# Minibinder variants against a Planctomycetaceae AIG2-like family protein

The target is an AIG2-like family protein from Planctomycetaceae.

Target sequence: MSGLRNYFAYGSNLHPERLESRIGACEIIGVARLESAVLCFHKVGLDCSGKCDIVFREKETLGVWGVVYQISSEQKNILDQHESLGAGYQILETSVVTRQQQVLPVYTYQAMLDFIDPSLKPFDWYHELVLQGALFHGFSPDYLAQLQGISRMPEHNPERAATHQRLLKTIRDSLKTDPAE

Starting binder sequence: GLLEEIKGKPEMVQRVILANHLAEKLGLPEEEFLEKMPEELRQLMRSEGASEEEIEETIAEVRKIIKNKAEGI

All structures and binding effects described here are predicted by computation, and none has been measured.

Mutant 1. With V16→I and A70→P in the binder, predicted binding parallels that of the starting design. V16, in helix 2, rests against the target's V44, L46 and F115, and the slightly larger isoleucine keeps these partners while also reaching target C48. Position 70, in the binder's C-terminal tail, lies against target L46 as either alanine or proline. The binder shifts on the target, and its E71 comes to touch target H82. Both replacements preserve nonpolar contacts, which may be why the pair is tolerated. The starting design remains the current lead.

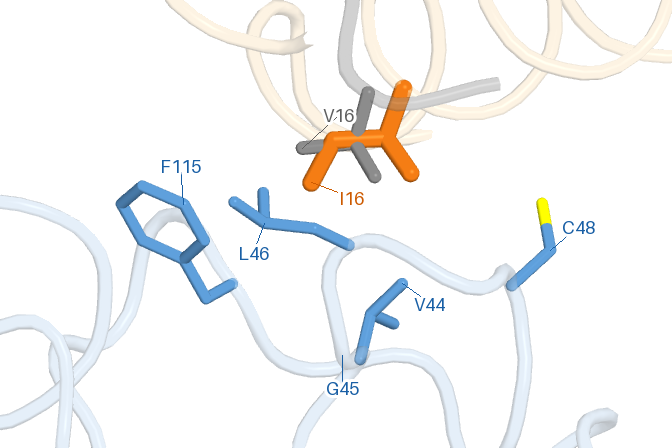
V16→I beside target V44, L46, C48 and F115, with the old side chain in gray, the new one in orange and the target's residues in blue. Each close-up shows one of several predicted models, with close polar atoms joined by dashes; the text counts only contacts that most of the models share.

Mutant 2. The replacements are V16→D and G72→Q; the predicted verdict is strongly detrimental. The binder can no longer be placed on the target with confidence, so there are no new contacts to read. In the current lead, the tail residue G72 only grazes target R22 and H82, whereas V16 sits on the hydrophobic patch formed by target V44, L46 and F115. Burying a charged aspartate there would cost it its surrounding water and offer little in return. That makes V16→D the likelier cause, although this mutant does not separate the two changes.

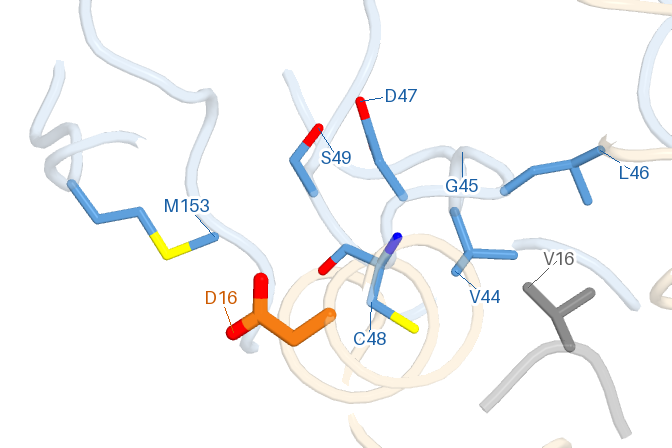
V16→D laid onto the earlier design's pose, with target V44, G45, L46, D47 and C48 among the residues drawn.

Mutant 3. The binder carries I73→Q. Predicted verdict: a loss. In the current lead, the C-terminal I73 leans on target K51. Glutamine settles elsewhere, among the target's Y7, Y10 and Y89, with a hydrogen bond to Y7 and others from its backbone to target S12, E83, Y89 and Y126. Binder N20 and E71 also gain contacts. At the other end of the interface, however, binder K9 loses its hydrogen bond to target S119, and binder M12 and V13 part from target D114 and D117, respectively. The new polar contacts apparently do not repay these losses and the cost of taking an amide out of water.

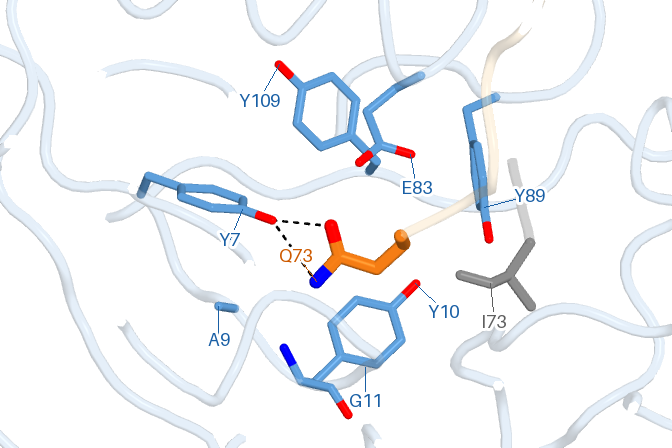
I73→Q with the old binder laid onto the new pose, near target Y7, Y10, E83, Y89 and Y109.

Mutant 4. As far as predicted binding goes, I73→E is detrimental. Glutamate likewise trades the contact with target K51 for the tyrosine-lined pocket, where it lies against target Y10, E83, Y89 and Y109 and forms hydrogen bonds to target Y7 and the backbone of target G11. Its own backbone makes further hydrogen bonds, and binder N68 picks up target L46 and S84. The new carboxylate, though, sits close to that of target E83, and repulsion may offset these gains. Since neutral glutamine also falls short, the broader inference is that a polar side chain suits this position less well than isoleucine.

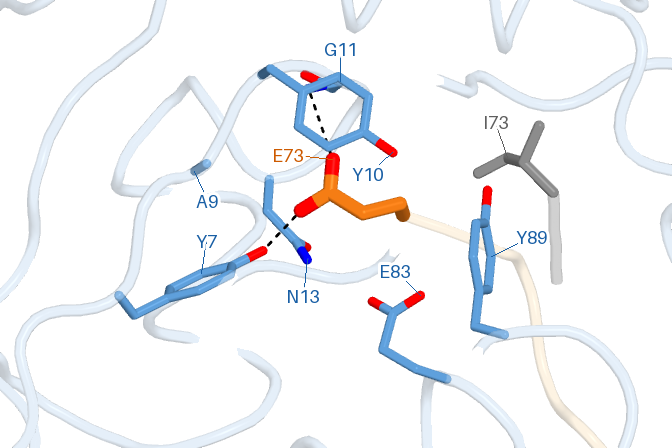
I73→E with the old binder laid onto the new pose, near target Y7, Y10, G11, E83 and Y89.

Mutant 5. The predicted binding verdict for V16→E in the binder: greatly worsened. Valine's fit against target V44, L46 and F115 gives way to a model with no reliable binding arrangement. Here the acidic replacement is made alone, so the damage belongs to position 16, which supports the suspicion about aspartate in mutant 2. Taken with the tolerated isoleucine of mutant 1, this suggests that the patch accepts a little extra hydrocarbon but not a negative charge.

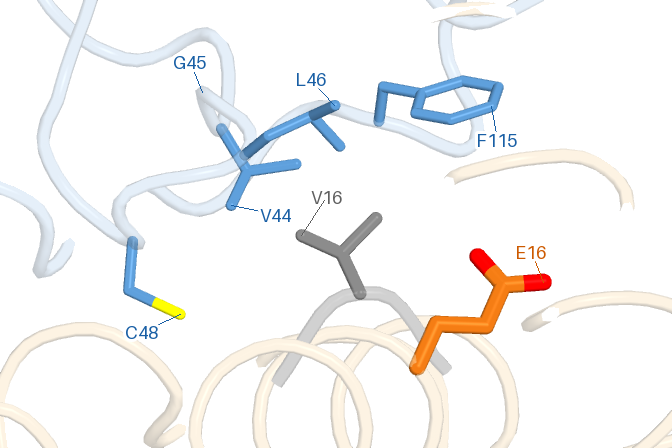
V16→E laid onto the earlier design's pose, beside target V44, G45, L46, C48 and F115.

Mutant 6. In predicted binding, the E24→Q mutant underperforms the current lead by a wide margin. Binder E24, in helix 2, makes only glancing contact with target H156 and R160, yet with glutamine in its place the binder finds no dependable position. The two side chains are nearly the same size, so the loss of negative charge is the natural suspect, perhaps through weaker attraction to that basic part of the target. Such light contacts do not by themselves explain so large an effect.

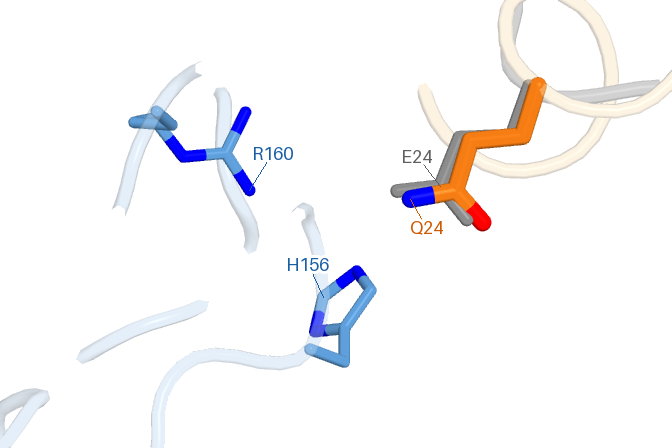
E24→Q laid onto the earlier design's pose, with target H156 and R160.

Mutant 7. The replacement is V13→W; the computed verdict is severely detrimental. In the current lead, V13 of helix 2 nestles against target V44, F115 and D117. With tryptophan, the modelled complex is too uncertain to assign contacts. A plausible reading is that the helix lies close to the target here, leaving room for a compact valine but not for a side chain that reaches much farther, even a hydrophobic one.

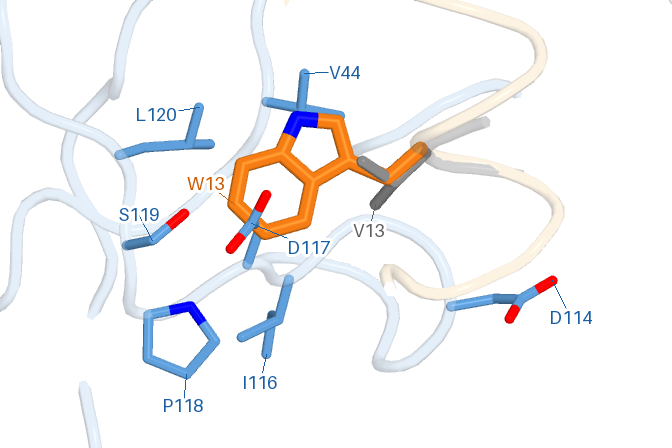
V13→W laid onto the earlier design's pose, near target V44, D114, I116, D117 and S119.

Mutant 8. The binder carries I66→V and N68→A, both in helix 4. Predicted verdict: a gain. Position 66 has no lasting contact with the target as either isoleucine or valine. Binder N68 rests on target A87, while the smaller alanine only brushes target L46, S84 and A87, so added contact does not account for the result. Alanine generally favors a helix more than asparagine does and may steady the segment leading into the tail, but neither replacement can be credited alone. Both are carried forward, and this mutant becomes the current lead.

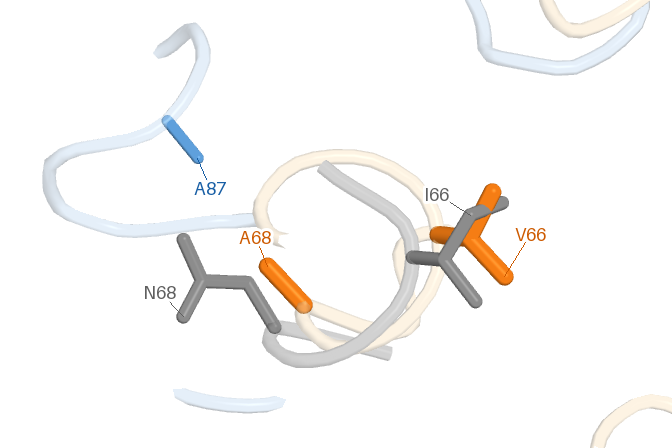
N68→A and I66→V, shown with target A87.

Mutant 9. For binding to the target, E11→R is predicted to be beneficial. Binder E11, at the start of helix 2, has no consistent partner on the target, and arginine just reaches target D114. Binder K9 meanwhile loses its hydrogen bond to target S119. The benefit may be electrostatic: this end of the helix faces the target loop bearing D114 and D117, and reversing the charge would turn repulsion into attraction without requiring close contact. E11→R joins I66→V and N68→A in the current lead.

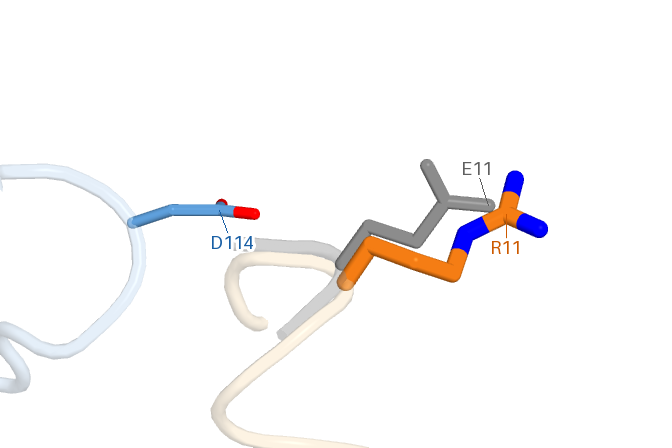
E11→R, shown with target D114.

Mutant 10. The modelled binding verdict for P10→Y in the binder: much worsened. Binder P10 sits in the loop just before helix 2 and presses against target D114. The tyrosine mutant yields no trustworthy placement on the target. Proline restricts the backbone and often helps to start a helix, so removing it may loosen this corner of the interface. The large aromatic ring may also fit poorly against the target loop, and the result cannot distinguish these explanations.

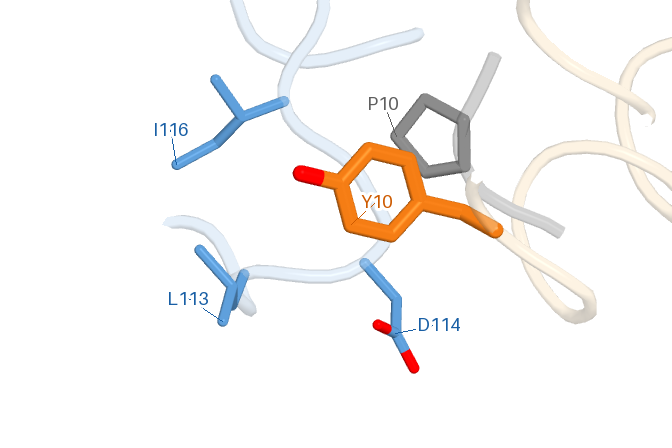
P10→Y beside target L113, D114 and I116.

Mutant 11. With E71→D and I73→P in the tail, predicted binding is about level with the current lead. In that design, I73 is by now modelled in the pocket of target Y10, E83, Y89 and Y109. Proline keeps the backbone hydrogen bonds to target S12 and Y126, but its ring lies against target Y89 alone. At binder position 71, the salt bridge moves from target R18 to R22, and a backbone hydrogen bond forms with target H82. Binder K9 also regains its bond to target S119. These gains may balance the emptier pocket, though the separate effects are unknown. Neither replacement is kept.

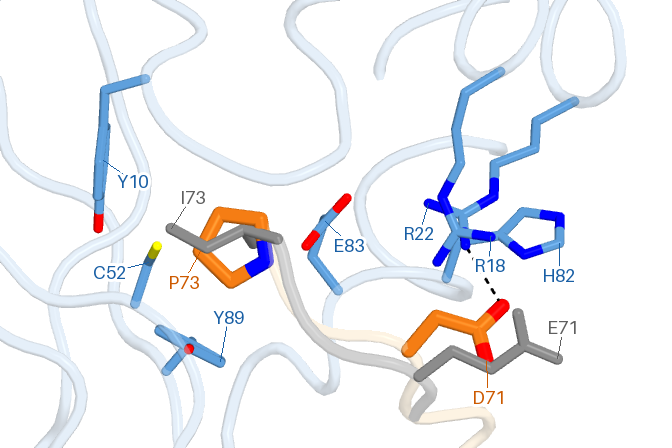
I73→P and E71→D, with target Y10, R18, R22, H82, E83 and Y89 among the residues drawn.

Mutant 12. The replacement is A23→L; the predicted verdict is beneficial. Alanine at this helix 2 position makes no sustained contact with the target, whereas leucine reaches target L46, which binder V16 already touches. The longer side chain probably helps by covering more of that hydrophobic surface. Hydrogen bonds also appear from binder N20 to the backbone of target L46, and from the backbones of binder E71 and G72 to target E83. A23→L is added to the current lead.

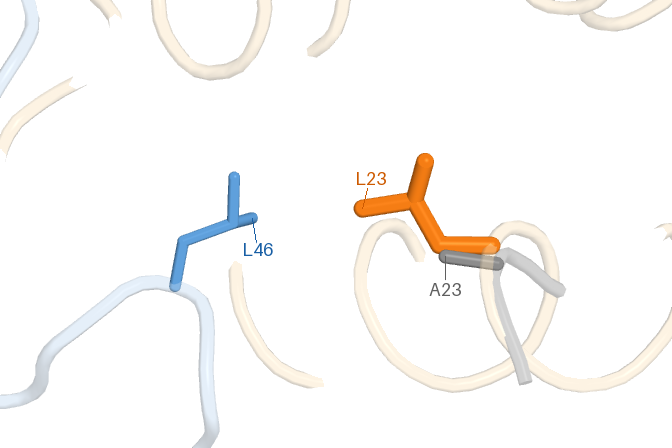
A23→L, shown with target L46.

Mutant 13. The binder carries A70→P and I73→P. Computed verdict: a loss. Position 70 only skims the target with either residue. At position 73, proline retains target Y10 and Y89 and the backbone bond to target S12, but gives up isoleucine's contacts with target C52, E83 and Y109. Binder A68 gains a contact with target S84, yet backbone hydrogen bonds disappear between A68 and target H82 and between binder E71 and target R18 and E83. Each proline appears earlier in a neutral pair, on a different lead, so neither is clearly harmful alone. Together they may stiffen the tail into a less suitable shape. The current lead stands.

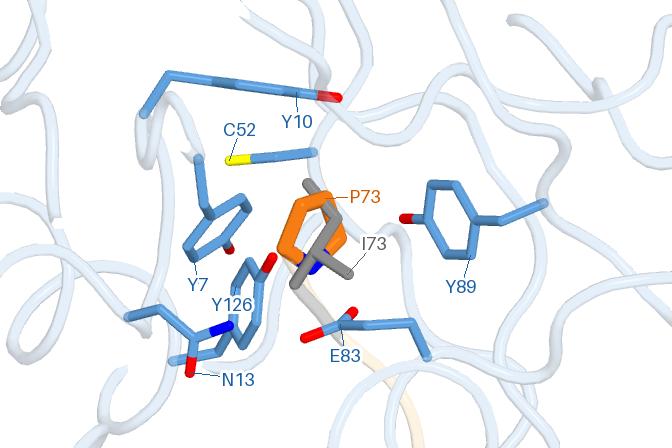
I73→P near target Y7, Y10, C52, E83, Y89 and Y126.

Mutant 14. As far as expected binding goes, the pairing of R11→Y and K69→Q is detrimental. Tyrosine keeps the backbone hydrogen bond from binder position 11 to target D114 but lacks arginine's charge. In the tail, K69 scarcely meets target H82, while glutamine lies against target L46 and forms a hydrogen bond to target S84. Binder N20 gains a contact with target D47, but the backbone bonds of binder A68 and E71 are lost as in mutant 13. Less positive charge near the acidic target loop, a rearranged tail or both could be responsible. Neither replacement is carried forward.

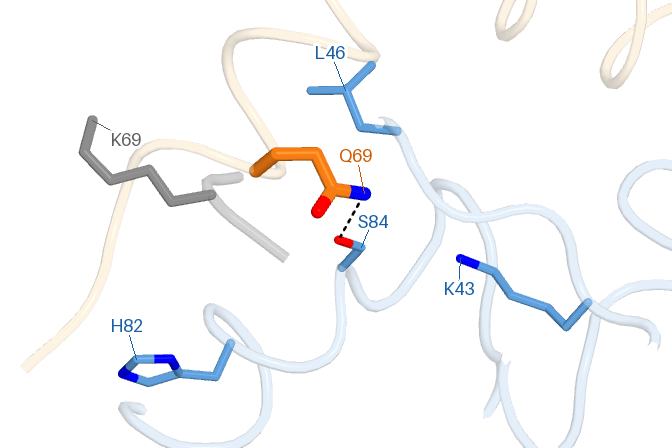
K69→Q beside target K43, L46, H82 and S84.

Mutant 15. The predicted binding verdict for V13→M in the binder: sharply worsened. In the current lead, V13 fits against target V44, F115 and D117, and its backbone bonds to that of target D114. With methionine, no convincing complex emerges. Methionine is nonpolar and more flexible than the tryptophan of mutant 7, yet it fares similarly. Both extend well beyond valine, which strengthens the inference that this site has room only for a short side chain.

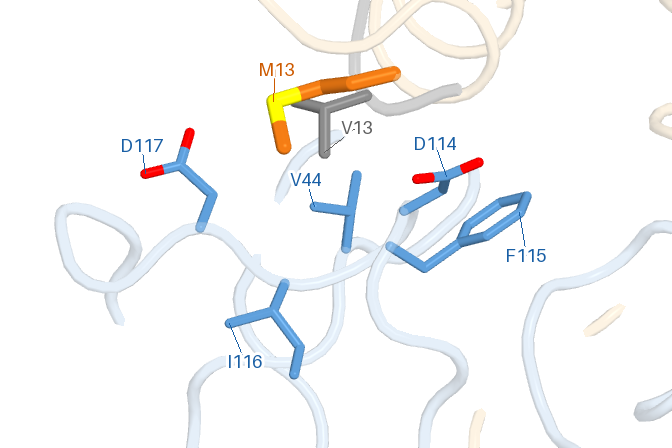
V13→M beside target V44, D114, F115, I116 and D117.

The best design overall is mutant 12, which carries E11→R, A23→L, I66→V and N68→A. Its predicted binding is far better than that of the starting design, and its interface is modelled with confidence.

Final binder sequence: GLLEEIKGKPRMVQRVILANHLLEKLGLPEEEFLEKMPEELRQLMRSEGASEEEIEETIAEVRKIVKAKAEGI

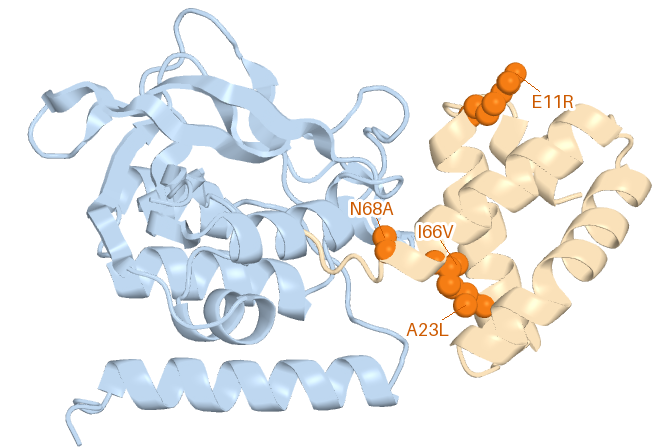
The whole final complex, with the target in pale blue, the binder in pale orange and the side chains that differ from the start as orange spheres.

The predictions favor a binder whose helix 2 lays nonpolar side chains across target V44, L46, C48 and F115. Binder M12, V13, V16, I17 and L23 form this face, and N20 adds a hydrogen bond to the target backbone. Size preferences differ along it: position 13 favors valine over methionine or tryptophan, position 16 suits valine and apparently isoleucine, and position 23 does better with leucine than with alanine.

Around that face, the predictions favor complementary charges. Binder K9 and R11 sit near target D117 and D114, with proline best retained between them. Binder E24, which forms a hydrogen bond to target H156 in the final model, is best left acidic. At the far end, V66 and A68 are favored as a pair, E71 forms salt bridges with target R18 and R22, and nonpolar I73 occupies the target's tyrosine-lined pocket.

The changes predicted to be worth avoiding are long side chains at binder position 13, acids at 16, tyrosine at 10, glutamine at 24, and glutamine or glutamate at 73, along with prolines at both 70 and 73 and the pairing of Y11 with Q69. Extra hydrogen bonds in the tail are not enough on their own to improve predicted binding.